# Fitting a minibinder to a bacterial C_GCAxxG_C_C family protein

How does a small protein grip a surface where acidic and basic side chains lie beside exposed hydrocarbon? Covering the greasy parts releases water, but covering a charge is costly unless it finds a partner. That was the problem posed by this site on a bacterial C_GCAxxG_C_C family protein.

The target sequence: MSNEEKQALAEQAYEKAVKYELDYGCCPQCVLATVQETVGIVDDATIKASHGLSGGGGLVGLGACGALTGGLMALSAKFGRDRDKLDRGRYINNFKKNKELVERFRAEFGGITCEELQKQFTGRTYDMWRTEEYKAFDDARGNKCAHATGTVTKWVIEML

The starting 63-residue minibinder: VFDQPPGESPEEYARRRAALRDSMRAEWRALKRAGDSAETRRLRRQLLFLRELAGFSYSEIVV

Predicted structure:
Amino acid sequence: MSNEEKQALAEQAYEKAVKYELDYGCCPQCVLATVQETVGIVDDATIKASHGLSGGGGLVGLGACGALTGGLMALSAKFGRDRDKLDRGRYINNFKKNKELVERFRAEFGGITCEELQKQFTGRTYDMWRTEEYKAFDDARGNKCAHATGTVTKWVIEML
Amino acid sequence: VFDQPPGESPEEYARRRAALRDSMRAEWRALKRAGDSAETRRLRRQLLFLRELAGFSYSEIVV
């Protein structure tokens, strides 16, 4: 695949992942579903398993942004250690890819956790388990989490 | 979660909860009439999760 073809796929993936996040929510699933549709390296079980990474893990905000964790899972679908290779080492080349994604994300968005991004995008953090708080968060963030989702998806495609 | 504050009677809580359900049903109907756009899709997604947080089933809200 030429660099021009890869860049076109990456731009299309950005737009699709943005749309999926706005339509469905749950950033890690949106990244992974888009990568699955774009390059076919992600299976449905992986998309389902990523659901719990939403909202910094279980919607509590304390863990990494779901767009970032979805991207790490997508890269690992290609570069990760296979189940039958657990005894062959840690697969440092996957971690090199993952490290690059994390560093890009932090540089672009000013943080890596859901709470950090909530602060960056809206000026505060929210308890997403309370109805009024979730509504306030979703209204205040607008498309900014969707943009992060699209951006990570684009980078993942570029890095494959 | 749709909390019952300290001191609120079960009857007052039930009334507020029923009012919330009716408000969400009305919003769903309005979004259904508004058609298909990026904003209406986002608001439908938001409402579907808000009803889960408040403890209403899909069929109680999607009418």

Nothing was measured at the bench: every structure and outcome came from a computer prediction. Each round was compared with the parent, the best design up to that point, and mutations were kept only if they improved on it.

## Round 1: L50H

Binder L50, in helix 2, rested against target T131, Y134 and K135. The short version for L50H: likely worse binding. No reliable pose emerged, so I can only infer that a polar ring was a poor substitute for leucine on this largely hydrocarbon patch.

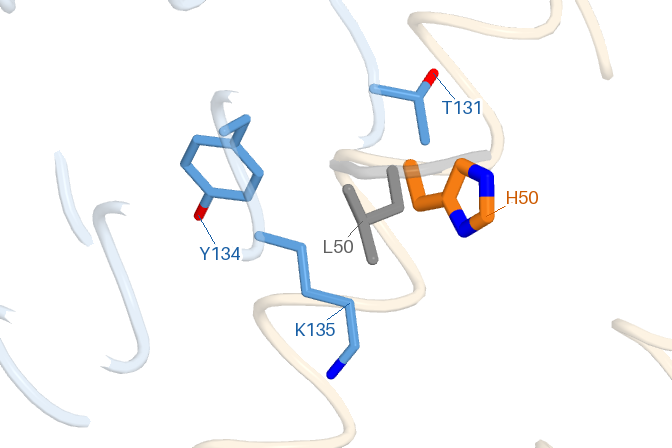
L50H beside target T131, Y134 and K135, with the old side chain gray, the new one orange and target residues blue. Here and below, any dashes link polar atoms that lie close in one sampled model; the text goes by what most predictions agree on, which may be fewer bonds.

## Round 2: R45Y

Binder R45, also in helix 2, lay along target L22 through G25, hydrogen-bonded to the E21 backbone and formed a salt bridge with D138. I'd call R45Y a predicted loser for binding. The variant could not be placed with confidence. Tyrosine presumably could not replace arginine's positive charge and spread of hydrogen-bond donors.

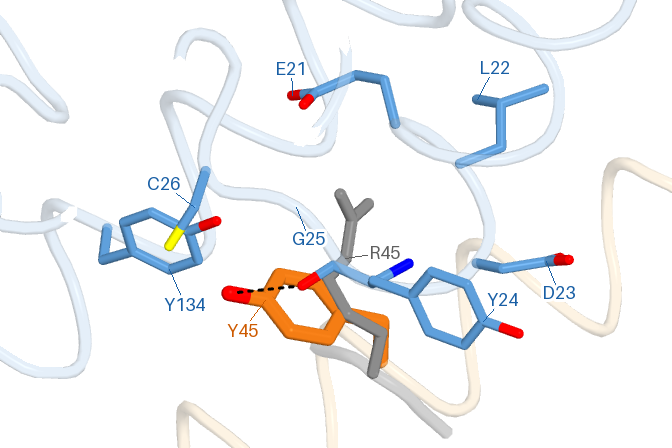
R45Y with target E21 through C26 and Y134.

## Round 3: V1D/D3Q

In the binder's N-terminal loop, V1 shared a backbone hydrogen bond with target W129, and D3 paired with target R130. For the V1D/D3Q variant, the computed affinity held steady. Binder D1 leaned on target R130 and hydrogen-bonded to T131, while binder Q3 found no lasting partner. Gains and losses may have cancelled.

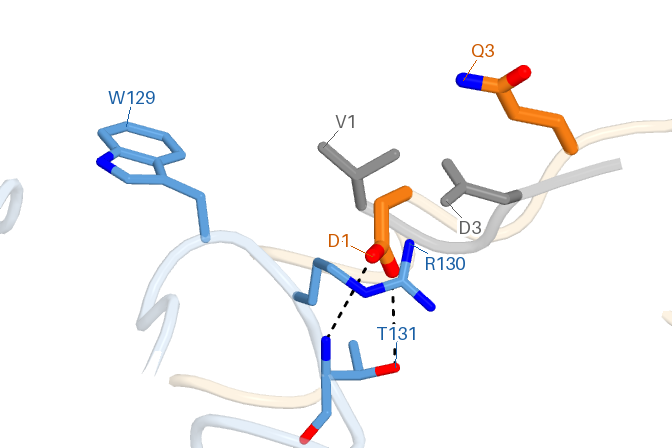
V1D/D3Q near target W129, R130 and T131.

## Round 4: L50K

Here lysine replaced the leucine covering target T131, Y134 and K135. With L50K swapped in, the design ended up a weaker binder in the prediction. There was no trustworthy pose to inspect, but lysine, like histidine, probably brought too much polarity, and its charge may also have repelled target K135.

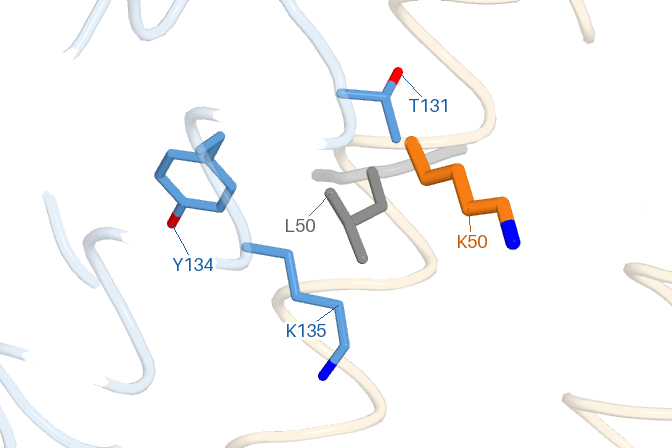
L50K alongside target T131, Y134 and K135.

## Round 5: L20Y

Binder L20, in helix 1, made no consistent contact with the target. Provided L20Y was present, the binder's hold was predicted to tighten, and this variant became the parent. Y20 settled against target T131, which also gained a backbone hydrogen bond with binder V1. The longer aromatic side chain seemed to span a gap that leucine could not.

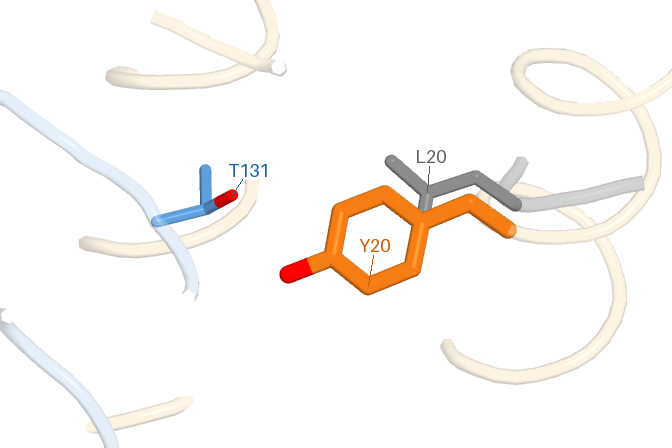
L20Y and target T131.

## Round 6: R41Q/R42K

These helix 2 arginines both formed salt bridges: R41 with target D23, and R42 with target D138 and D139. With R41Q/R42K applied, predicted binding was sharply reduced. Q41 only grazed target D23, K42 scarcely reached target D138, G142 and N143, and binder Y20 left target T131. Lost charge pairing was a plausible cause, though this round alone could not divide the blame.

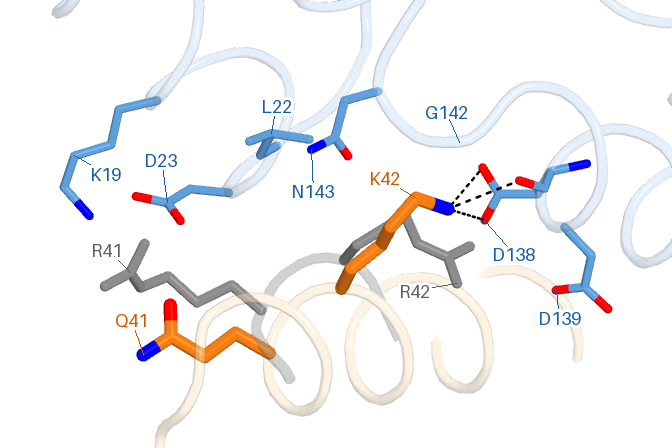
R41Q/R42K among target residues including D23, D138, D139, G142 and N143.

## Round 7: A38P

Binder A38, in helix 2, had no regular partner on the target. The short version for A38P: likely no change in binding. Proline stayed out of contact too. It often disrupts helices, but may have been tolerated this early in one.

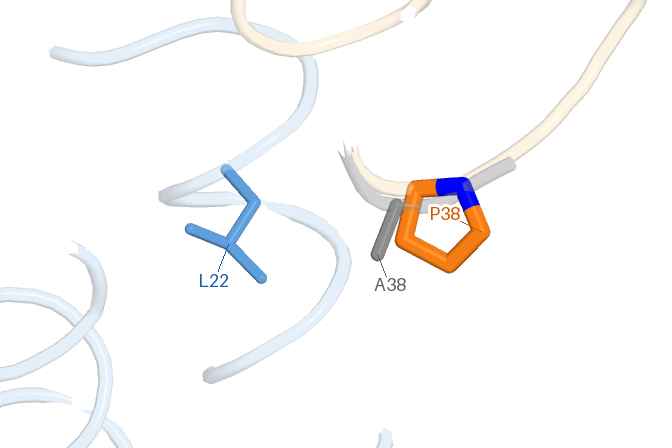
A38P near target L22.

## Round 8: S23A

Binder S23 sat in helix 1, off the interface. I'd call S23A neutral for predicted binding. Alanine did not engage the target either, which suggested that the serine hydroxyl had contributed little.

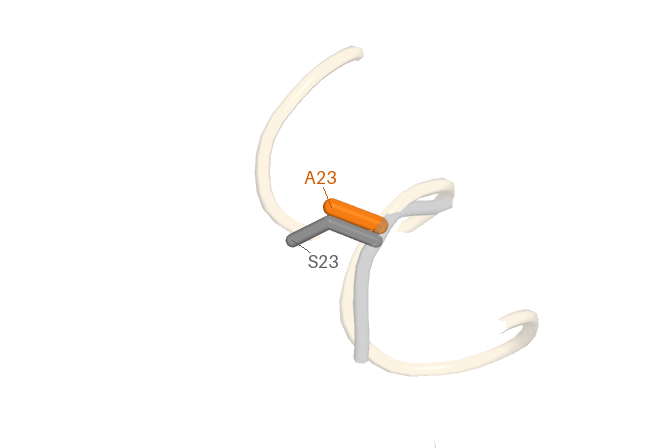
S23A, with no target residue close enough to draw.

## Round 9: Q46S

From helix 2, binder Q46 hydrogen-bonded to target K135, D138 and D139. For the Q46S variant, the modelled affinity declined. Serine kept only a bond to target D138, and binder R42 lost its salt bridge to target D139. Serine was probably too short to sustain the polar network that glutamine had spanned.

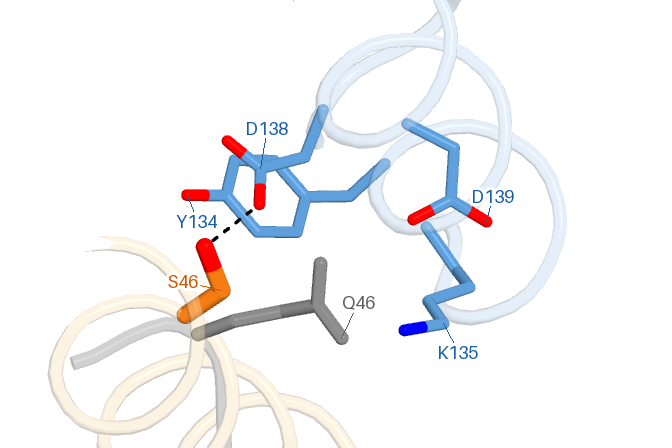
Q46S with target Y134, K135, D138 and D139.

## Round 10: L53F

Binder L53, further along helix 2, nestled among target W129, T131 and Y134. Swapping in L53F left a weaker predicted binder. Phenylalanine touched only W129 of those three, and the binder's N-terminal loop lost its backbone hydrogen bonds and salt bridge. The larger ring apparently fitted poorly and dislodged the loop.

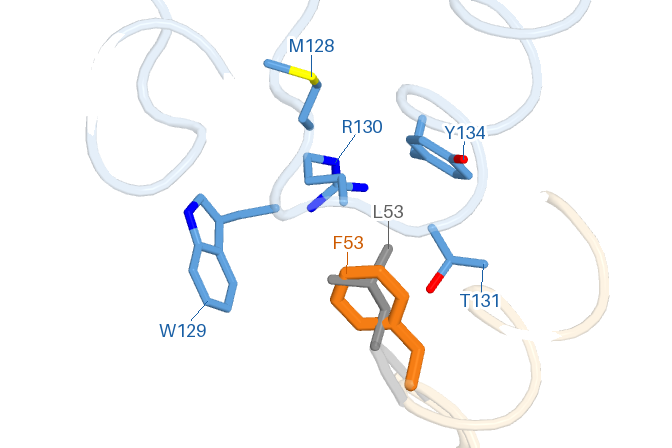
L53F beside target M128, W129, R130, T131 and Y134.

## Round 11: R42V/Q46M

Binder R42 and Q46 both engaged target D138 and D139, with Q46 also reaching target K135. With R42V/Q46M present, the binder's hold was expected to loosen greatly. No dependable pose was found. Neither mutation was tested alone, but together they probably left the target's acidic pair facing nonpolar groups that could not satisfy it.

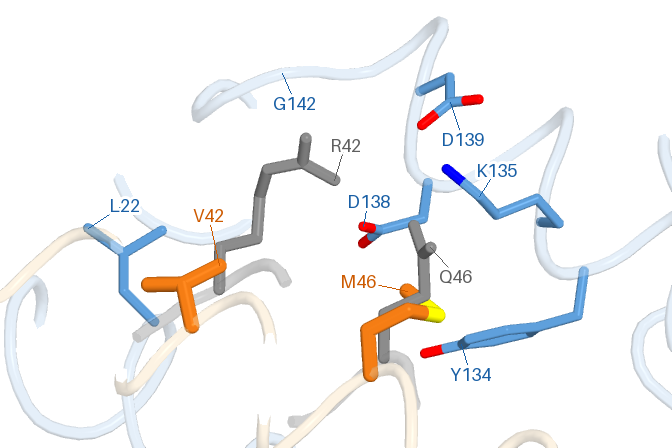
R42V/Q46M with target L22, Y134, K135, D138, D139 and G142.

## Round 12: M24L/A38E

Neither binder M24, in helix 1, nor A38, in helix 2, touched the target consistently. With M24L/A38E applied, computed binding was enhanced, and both mutations joined L20Y in the parent. Binder E38 met target L22 and hydrogen-bonded to N143, while binder R42 gained packing against target L22, D138 and G142. Binder L24 remained out of contact. That made glutamate the tempting explanation, but an indirect contribution from leucine could not be excluded.

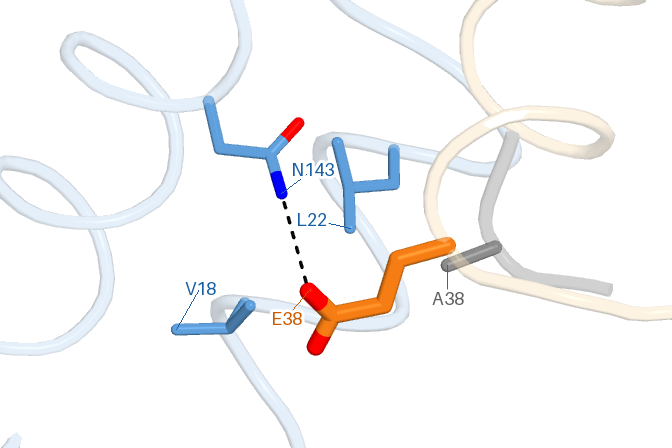
A38E near target V18, L22 and N143.

## Round 13: R45Y

In this parent, binder R45 formed salt bridges with target E21 and D138, still bonding to the E21 backbone and lying along L22 through G25. The short version for R45Y: likely far worse binding. Tyrosine retained only the packing against target Y24 and G25. The position seemed to need arginine's ability to link acidic groups on both sides of the site.

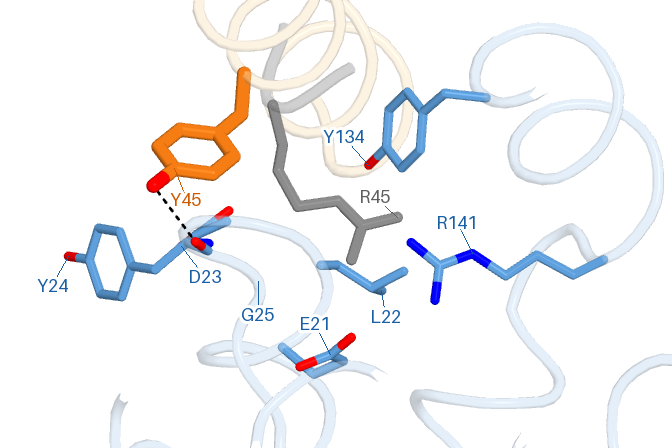
R45Y with target E21 through G25, Y134 and R141.

## Round 14: R42Y

Binder R42 paired with target D138 and D139 and pressed against L22 and G142. I'd call R42Y a heavy loser for predicted binding. Tyrosine still touched target L22 and hydrogen-bonded to D138, but the salt bridges were gone, and binder R45, Q46 and L50 lost some packing. A neutral hydrogen-bond donor was apparently not enough here.

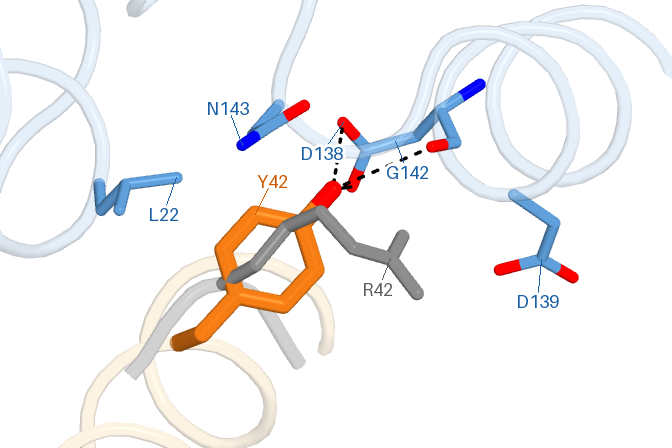
R42Y among target L22, D138, D139, G142 and N143.

## Round 15: R41Y

Binder R41 lay on target L22 and formed a salt bridge with D23, but also sat near the target's positive K19. For the R41Y variant, the predicted affinity held steady. The ring rested on all three residues, and binder R42 gained a backbone hydrogen bond with target L22. Those contacts, with relief from repulsion, may have offset the missing salt bridge.

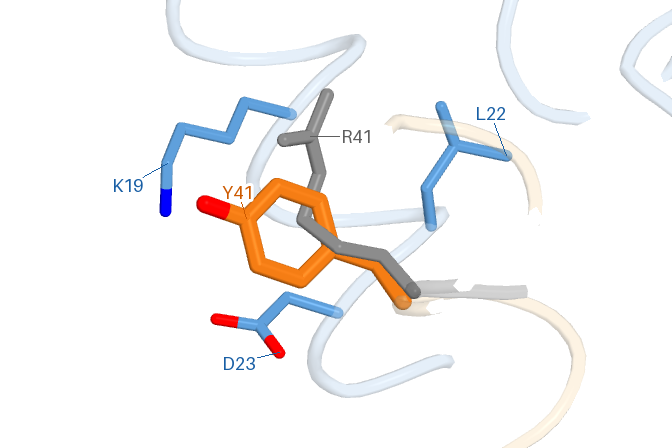
R41Y beside target K19, L22 and D23.

## Round 16: D3E/R41P

Binder D3 paired with target R130 near the negative E132, while binder R41 contacted target L22 and D23. With D3E/R41P swapped in, the design was predicted to bind much like the parent. E3 preserved the salt bridge to target R130, and P41 still touched target L22 and D23. Again the charge at binder position 41 looked dispensable, hinting that R42K had been the costlier mutation in round 6.

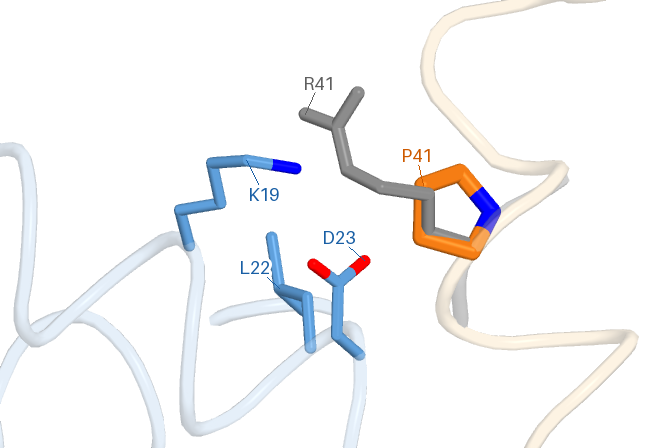
R41P beside target K19, L22 and D23.

## Round 17: L53F

This mutation returned in the parent carrying M24L/A38E, where binder L53 still met target W129, T131 and Y134. Provided L53F was present, the modelled hold loosened. The ring again kept only target W129, while binder V1 and L50 lost contacts with target T131. The repeat suggested that shape mattered here as well as hydrophobicity.

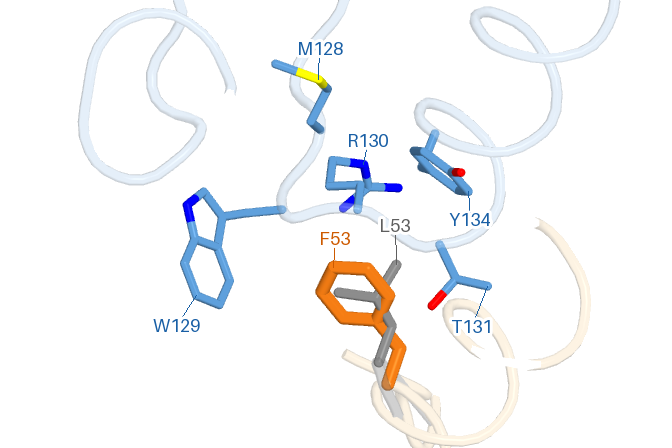
L53F with target M128 through T131 and Y134.

## Round 18: Q46N/L53S

Binder Q46 hydrogen-bonded to target D138 and D139, and binder L53 covered target W129, T131 and Y134. With Q46N/L53S applied, expected binding was greatly reduced. The pose was too uncertain to read. A shorter amide may have fallen short of the acids, and serine may have left the aromatic patch uncovered, but their effects could not be separated.

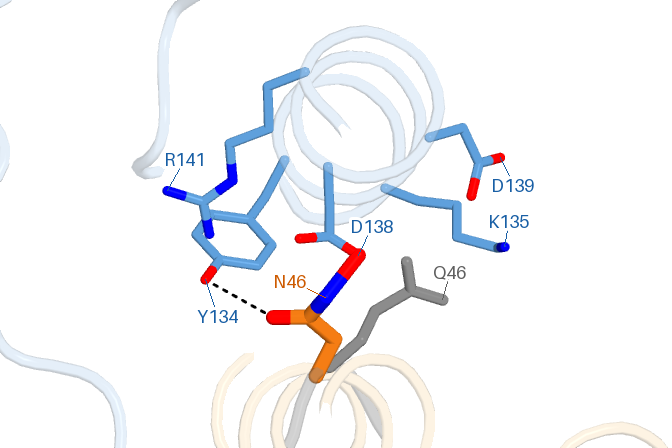
Q46N with target Y134, K135, D138, D139 and R141.

## Round 19: Y58R

Binder Y58, in the C-terminal loop, had no persistent contact with the target. The short version for Y58R: likely better binding, so it was kept. Arginine found no stable partner either, and the contacts did not explain the gain.

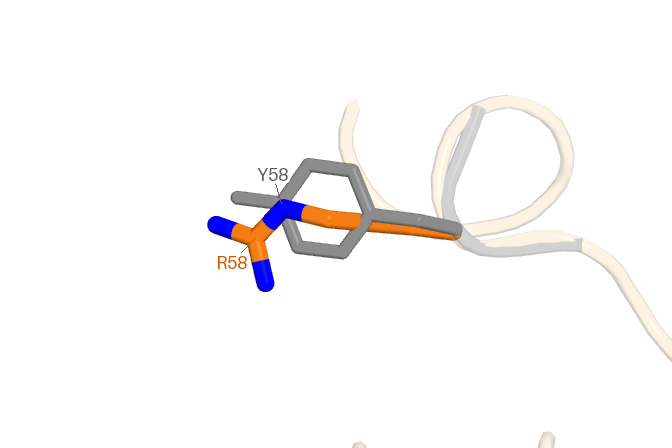
Y58R, with no target residue near enough to show.

## What the predictions favored

The best design carried L20Y/M24L/A38E/Y58R. It had a confidently modelled interface and was predicted to bind far better than the start.

Its sequence: VFDQPPGESPEEYARRRAAYRDSLRAEWRALKRAGDSEETRRLRRQLLFLRELAGFSRSEIVV

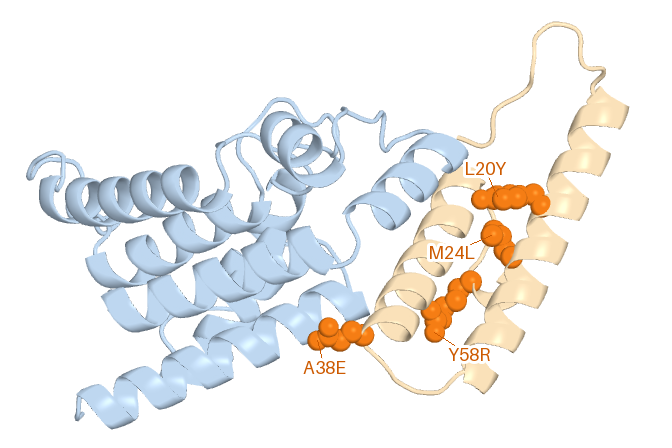
The final complex, with the target pale blue, the binder pale orange and side chains that differ from the start as orange spheres.

So what did this target want? The predictions favored a binder whose helix 2 offered two kinds of chemistry. Facing the target's acidic E21, D138 and D139, they favored arginines at binder positions 42 and 45, supported by glutamine's long polar reach at 46. Facing the patch around target W129, T131 and Y134, they favored leucines at binder positions 50 and 53. Binder F49 lay against target L59 and Y134, but was never varied.

Around that core, the predictions favored binder Y20, the L24 and E38 pair, and, for unclear reasons, R58. Binder positions 1, 3, 23 and 41 tolerated at least some substitutions, even where a salt bridge was lost. The changes to avoid, on this computed evidence, were replacing the arginine at 42 or 45, shortening the side chain at 46, putting a polar or charged group at 50, and crowding 53 with an aromatic ring.